A binder for the DUF7344 domain-containing protein from Halobacteria faced a chemically mixed site, a largely helical surface on which aliphatic and aromatic side chains lay among charged and polar ones. The problem was to cover the nonpolar parts without crowding them or stranding a polar group away from water. All structures and effects on binding described here were computed by a model, and none was measured.

The target sequence was: MADDRFYRALASSHRRRLLYYLLDHEETTVEELASVLSGWEATTAGTMYETEDRSALRLRLLHSHLPQLAETGLITYDSNAGTVRLEPLHPRVTHVIQQSVEAERPEGLG

The starting design, a 74-residue minibinder that engaged the site with two helices, was: DSKDDEDEEIKKRIKRLDKVLEKIEEEIEELKKDDSDDDSDDDDSEVLLRVLLALLKVFKRPRKRLKREAERRQ

Predicted starting complex, target first:
Amino acid sequence: MADDRFYRALASSHRRRLLYYLLDHEETTVEELASVLSGWEATTAGTMYETEDRSALRLRLLHSHLPQLAETGLITYDSNAGTVRLEPLHPRVTHVIQQSVEAERPEGLG
Amino acid sequence: DSKDDEDEEIKKRIKRLDKVLEKIEEEIEELKKDDSDDDSDDDDSEVLLRVLLALLKVFKRPRKRLKREAERRQ
Repeated sequence: MADDRFYRALASSHRRRLLYYLLDHEETTVEELASVLSGWEATTAGTMYETEDRSALRLRLLHSHLPQLAETGLITYDSNAGTVRLEPLHPRVTHVIQQSVEAERPEGLG
Repeated sequence: DSKDDEDEEIKKRIKRLDKVLEKIEEEIEELKKDDSDDDSDDDDSEVLLRVLLALLKVFKRPRKRLKREAERRQ
């Protein structure tokens, strides 16, 4: 049961990218996260998916990404303030998240 | 050739995934040492283990697929 929540939350590259951003910006807004994901999709758009526009990403954040991350206790979302915070994480967890997201990015080489 | 570039990209992705998997497994092994030590533990250790196991599962399958693809292209 609990394992399913963590696996589901972490199985999305978008949600891993959100956590990666929050490691450096412990608190941010839903609007900024939508911009971050839009930019990240643009850098990986050489795959097979079109990038979503920012308003569609905002809706997916509100209805899918943030709820799933919050179920694990990894983040807190305050809907009144529109803010998202990273909960304190063990340093070993942050290292693994950082390395996993960096491994997904193509190097700057063509 | 763009095909040679694709083969190199596959190899680079496999290397990056191997590094991530090694780090995840290393952290899991460190938790085993701490657990046998004793516990002061608590929620932090449980969350850490669950995250590590989830990430291990997330990355093992694509690494295996890329490895098979690289072997087929040889």

Each mutant was made from the best design so far, the incumbent, and compared with it. All replacements were in the binder.

## Mutant 1: position 27

With lysine in place of Glu27, predicted affinity fell. The glutamate, on the first helix, had packed against target Arg92 and formed a salt bridge with it. The mutant had no reliable pose, but setting one positive charge beside another was a likely cause.

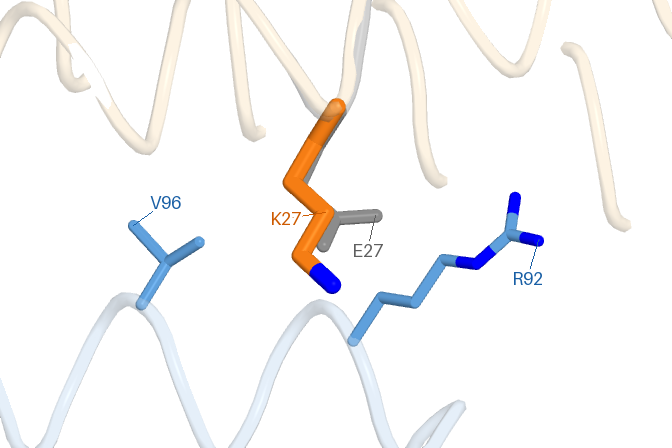
Lysine in place of Glu27 near target Arg92 and Val96, with the old side chain gray, the new one orange and target residues blue. Each close-up shows one of several predicted models, with close polar atoms joined by dashes; the text counts only contacts that most of the models share.

## Mutant 2: position 9

Leucine in place of Glu9 left predicted affinity essentially unchanged. This first-helix position had lacked a stable partner, and the leucine reached target Leu109. That peripheral hydrophobic contact apparently added little, and the starting design remained the incumbent.

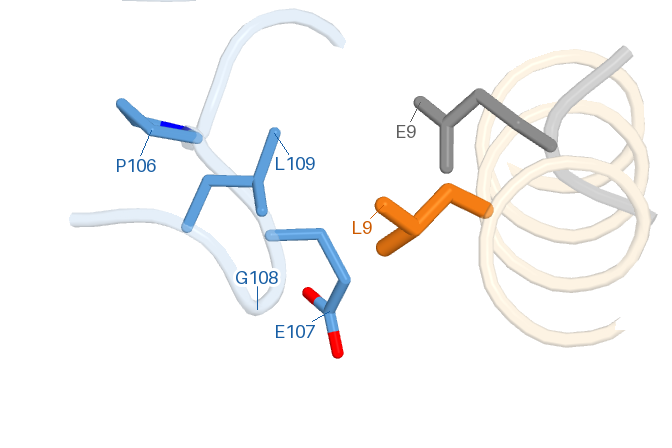
Leucine in place of Glu9, with target Pro106, Glu107 and Leu109.

## Mutant 3: positions 9 and 12

Isoleucine in place of Glu9, together with arginine in place of Lys12, increased predicted affinity, and both were carried forward. Ile9 made no persistent contact, and Arg12, like the lysine, only grazed target Glu107. Nearby, binder Arg16 gained a hydrogen bond to the backbone of target Arg105. This may have helped, but neither replacement could be credited alone.

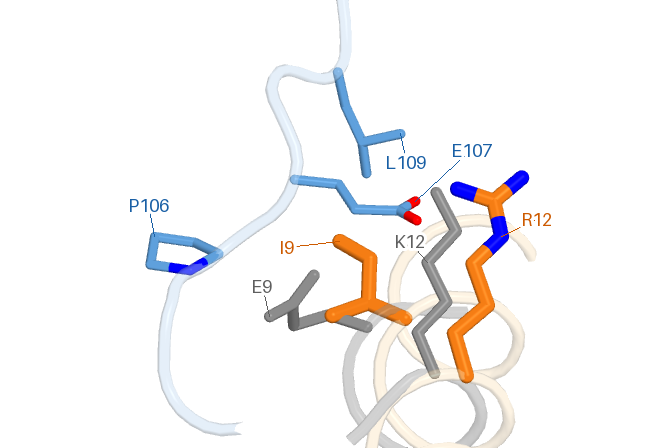
Isoleucine in place of Glu9 and arginine in place of Lys12, with target Pro106, Glu107 and Leu109.

## Mutant 4: position 30

Predicted affinity decreased with glycine in place of Glu30. Both residues made only marginal contact with target Arg92. Glycine may have weakened the first helix, and it also removed a negative charge from the arginine's surroundings.

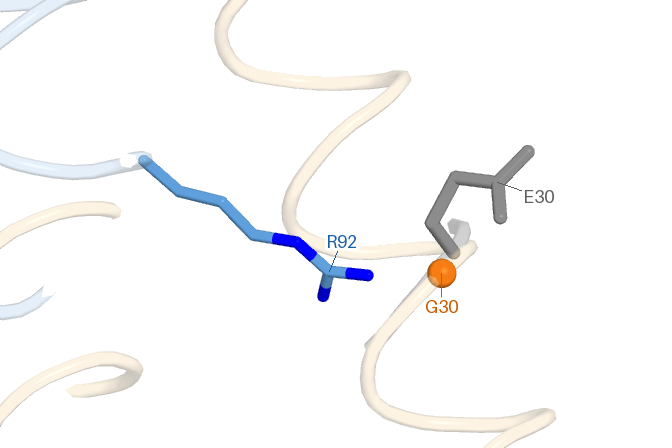
Glycine in place of Glu30, with target Arg92.

## Mutant 5: position 13

Asparagine in place of Arg13 lowered predicted affinity. Neither residue touched the target consistently, so the contacts offered no explanation. Asparagine's lower helix propensity was one possibility.

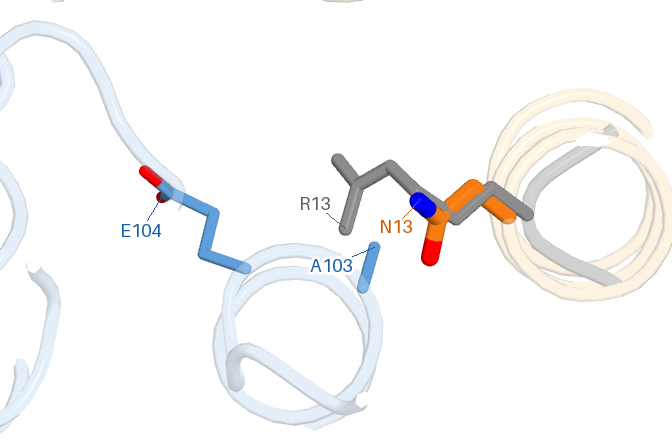
Asparagine in place of Arg13, with target Ala103 and Glu104.

## Mutant 6: position 48

With glutamine in place of Leu48, on the second helix, predicted affinity rose, and the mutant became the incumbent. The leucine had lain against target Arg92 and Val93, whereas the glutamine lay against His90 and Val93. An amide plausibly suited this partly polar edge better. Elsewhere, binder Ile24 picked up target Val96, and binder Val58 reached target Leu10.

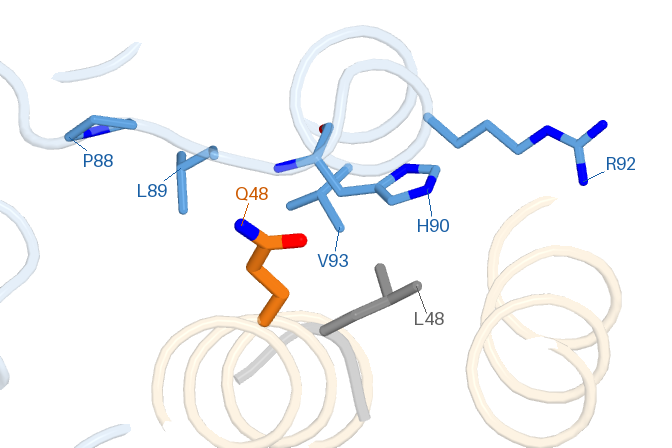
Glutamine in place of Leu48, with target His90, Arg92 and Val93.

## Mutant 7: positions 48 and 52

Leucine in place of Gln48, combined with tyrosine in place of Leu52, decreased predicted affinity sharply. Position 48 still met target His90 and Val93, and position 52 still met Val93 and Val96, but binder Val51 lost target Leu74. Undoing the previous gain probably explained part of the fall, and a bulky phenol against two valines may have added to it.

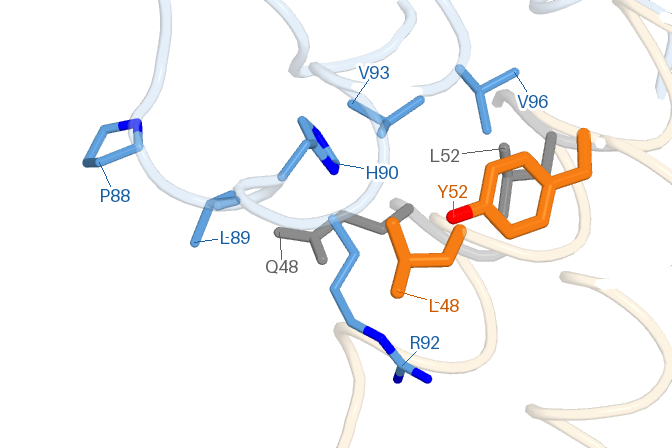
Leucine in place of Gln48 and tyrosine in place of Leu52, with target His90, Val93 and Val96.

## Mutant 8: positions 54 and 59

Predicted affinity fell steeply with leucine in place of Ala54 and methionine in place of Phe59. On the second helix, the alanine had sat against target Phe6 and Tyr7, and the phenylalanine against Arg16, Ser100 and Glu104. No dependable pose emerged. Crowding at 54 or loss of the ring at 59 could have been responsible.

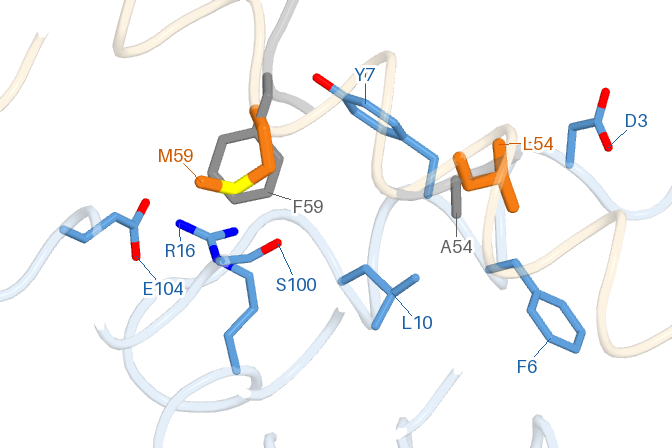
Leucine in place of Ala54 and methionine in place of Phe59, with target Phe6, Tyr7, Arg16, Ser100 and Glu104.

## Mutant 9: position 23

Valine in place of Lys23 raised predicted affinity and was retained. The lysine had only brushed target Val96 and Gln99, while the valine packed against Gln99. A compact nonpolar group probably settled there more readily than a long, flexible, charged one.

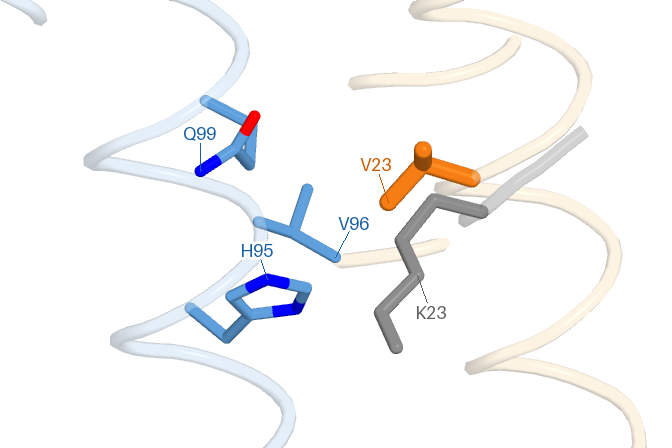
Valine in place of Lys23, with target His95, Val96 and Gln99.

## Mutant 10: positions 57 and 58

Tryptophan in place of Lys57 and phenylalanine in place of Val58 together caused a large decrease in predicted affinity. The tryptophan kept the lysine's contact with target Tyr7. The valine, however, had nestled among target Tyr7, Leu10 and Ala11, and the phenylalanine left all three for target Arg16. This suggested a recess too small for a ring, although the tryptophan may have shared the blame.

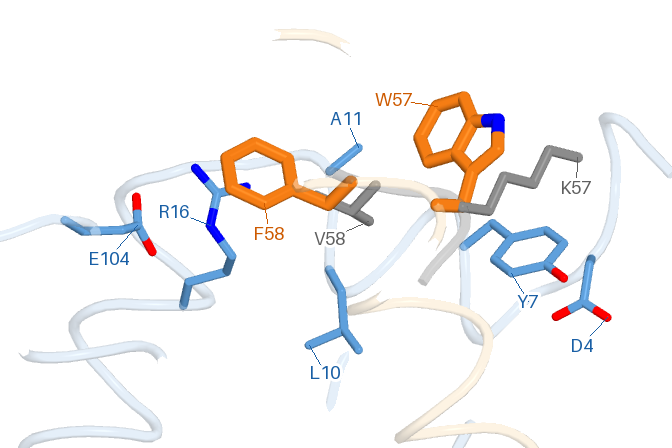
Tryptophan in place of Lys57 and phenylalanine in place of Val58, with target Tyr7, Leu10, Ala11 and Arg16.

## Mutant 11: positions 20 and 62

Predicted affinity increased with leucine in place of Val20 and isoleucine in place of Pro62, and both passed into the incumbent. The valine had touched only target Ser100, whereas the longer leucine spanned Gln99, Ser100 and Ala103. Ile62 just reached target Arg16, where the proline had no stable contact. Binder Arg61 gained packing and a hydrogen bond with target Tyr7, although binder Arg16 lost its hydrogen bond to the backbone of target Ala103. Wider coverage and a second helix freed of proline were both plausible, inseparable causes.

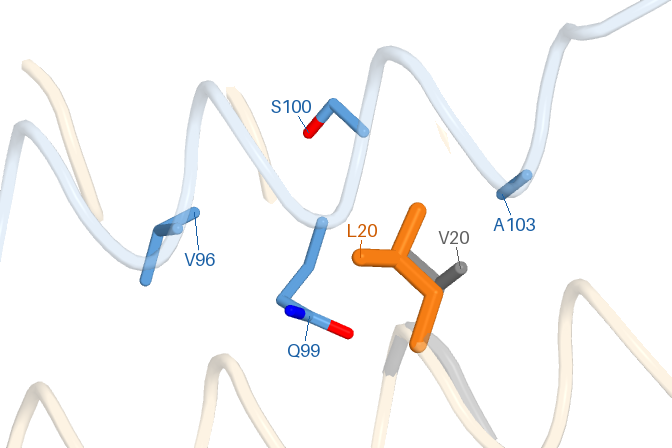
Leucine in place of Val20, with target Val96, Gln99, Ser100 and Ala103.

## Mutant 12: position 2

Leucine in place of Ser2 made no appreciable difference to predicted affinity and was not kept. Neither residue, in the binder's N-terminal loop, engaged the target.

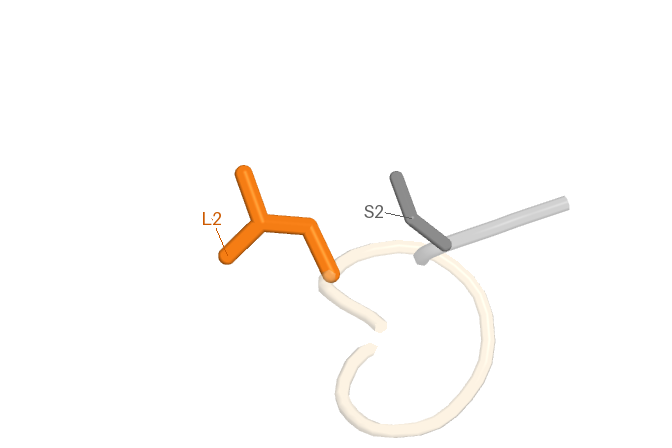
Leucine in place of Ser2, with the old binder overlaid on the new pose and no target residue near enough to draw.

## Mutant 13: position 34

With glutamate in place of Asp34, predicted affinity held level, and the incumbent stood. The longer first-helix acid preserved the salt bridge to target Arg92 and added a hydrogen bond to His90, to no evident benefit.

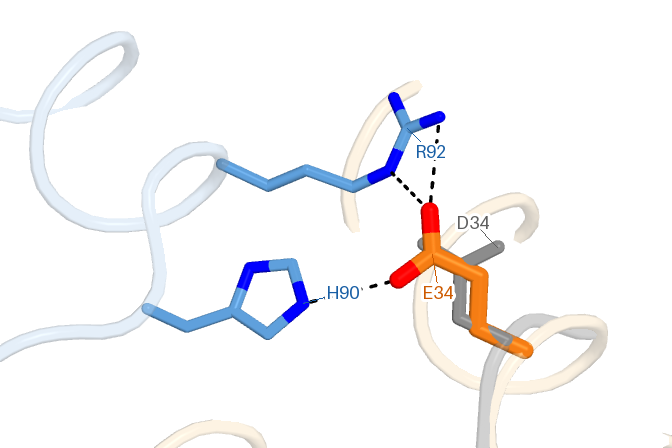
Glutamate in place of Asp34, with target His90 and Arg92.

## Mutant 14: position 34

Leucine in place of Asp34 left predicted affinity about the same, so the aspartate stayed. The salt bridge disappeared, and the leucine scarcely met target His90 and Arg92. This ion pair thus seemed dispensable, perhaps because binder Glu27 already paired with the same arginine.

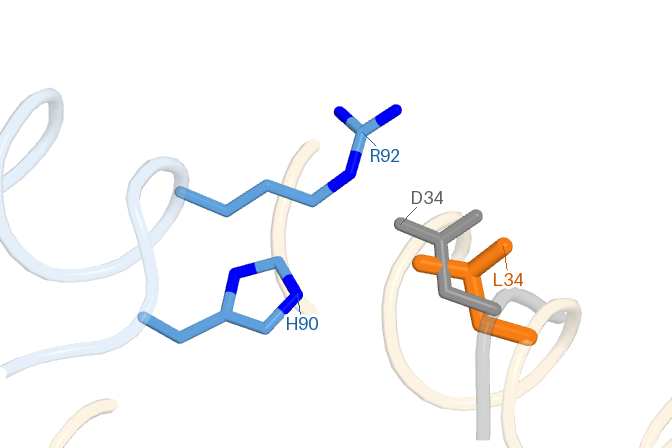
Leucine in place of Asp34, with target His90 and Arg92.

## Mutant 15: positions 61 and 71

Predicted affinity was steady with lysine in place of Arg61 and alanine in place of Glu71, and neither was adopted. The lysine reproduced the arginine's packing and hydrogen bond with target Tyr7, suggesting that either long donor could serve. Position 71, farther along the second helix, had no lasting contact before or after.

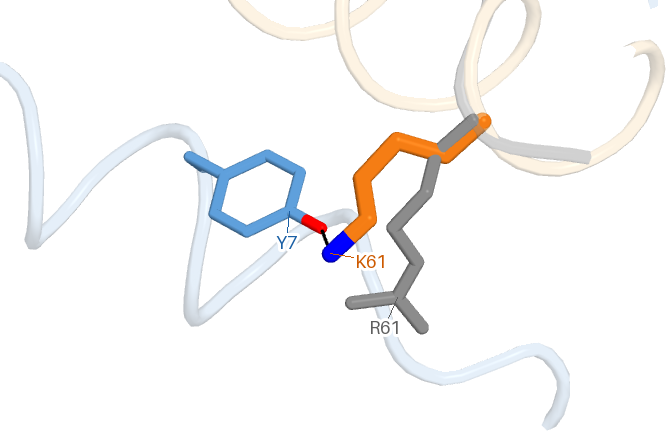
Lysine in place of Arg61, with target Tyr7.

## Mutant 16: positions 52 and 55

Isoleucine in place of Leu52, with phenylalanine in place of Leu55, produced no clear change in predicted affinity, and the leucines were kept. Ile52 added target Arg92 to the existing Val93 and Val96 contacts, while Phe55 extended from target Leu10 to Val96, Ile97 and Ser100. Losses elsewhere, including binder Gln48 against target Leu89, may have offset this broader packing.

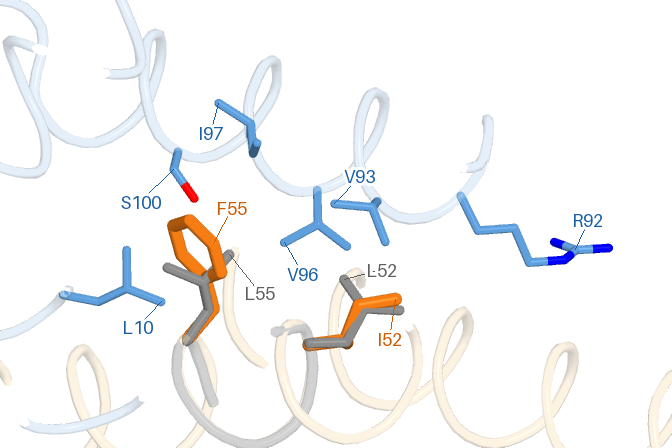
Isoleucine in place of Leu52 and phenylalanine in place of Leu55, with target Leu10, Arg92, Val93, Val96, Ile97 and Ser100.

## Mutant 17: position 27

With arginine in place of Glu27, predicted affinity fell markedly. The salt bridge to target Arg92 and the packing against Arg92 and Val96 vanished, the arginine found no stable partner, and the binder shifted. As with lysine, repulsion where there had been attraction was the likely reason.

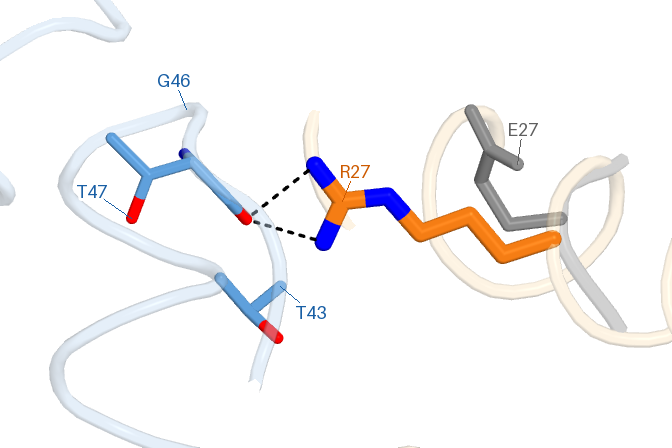
Arginine in place of Glu27, with the old binder overlaid on the new pose, near target Thr43, Gly46 and Thr47.

## Mutant 18: position 52

Arginine in place of Leu52 greatly decreased predicted affinity. The leucine had covered target Val93 and Val96, but the mutant adopted a different pose, in which the arginine hydrogen-bonded to the backbone of target Met48. Burying a charge against two valines was presumably too costly.

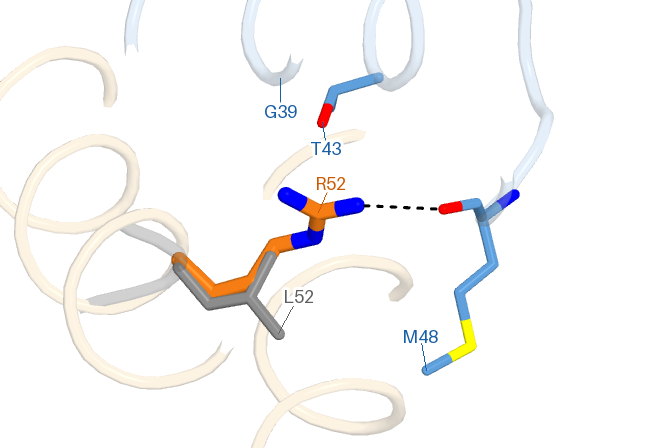
Arginine in place of Leu52, with the old binder overlaid on the new pose, near target Gly39, Thr43 and Met48.

## The design and its site

The best design was mutant 11, which carried Ile9, Arg12, Leu20, Val23, Gln48 and Ile62. Its predicted affinity was far above that of the start, and its interface was modelled with confidence.

Its sequence was: DSKDDEDEIIKRRIKRLDKLLEVIEEEIEELKKDDSDDDSDDDDSEVQLRVLLALLKVFKRIRKRLKREAERRQ

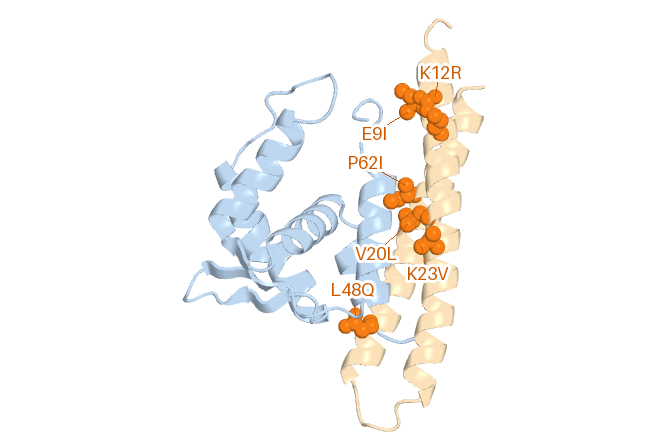
The final complex, with the target pale blue, the binder pale orange and side chains that differ from the start as orange spheres.

The predictions favored a nonpolar second-helix face, with binder Val47, Val51, Ala54, Leu55 and Val58 covering target Phe6, Tyr7, Leu10 and Ala11, and an aliphatic residue at 52 over target Val93 and Val96. At its edges they favored glutamine at 48, which in the final model hydrogen-bonded to the backbone of target His90, and accepted arginine or lysine at 61 beside target Tyr7. On the first helix they favored valine at 23 and, in combination with Ile62, leucine at 20, both near target Gln99. Glutamates at 27 and 30, both paired with target Arg92 in the final model, were worth keeping, whereas the acid at 34 was optional.

The predictions argued against a positive charge at 27 or 52, glycine at 30 and asparagine at 13. Larger side chains at 52, 54, 57 and 58, and loss of the ring at 59, were also best avoided, although that evidence came from paired replacements.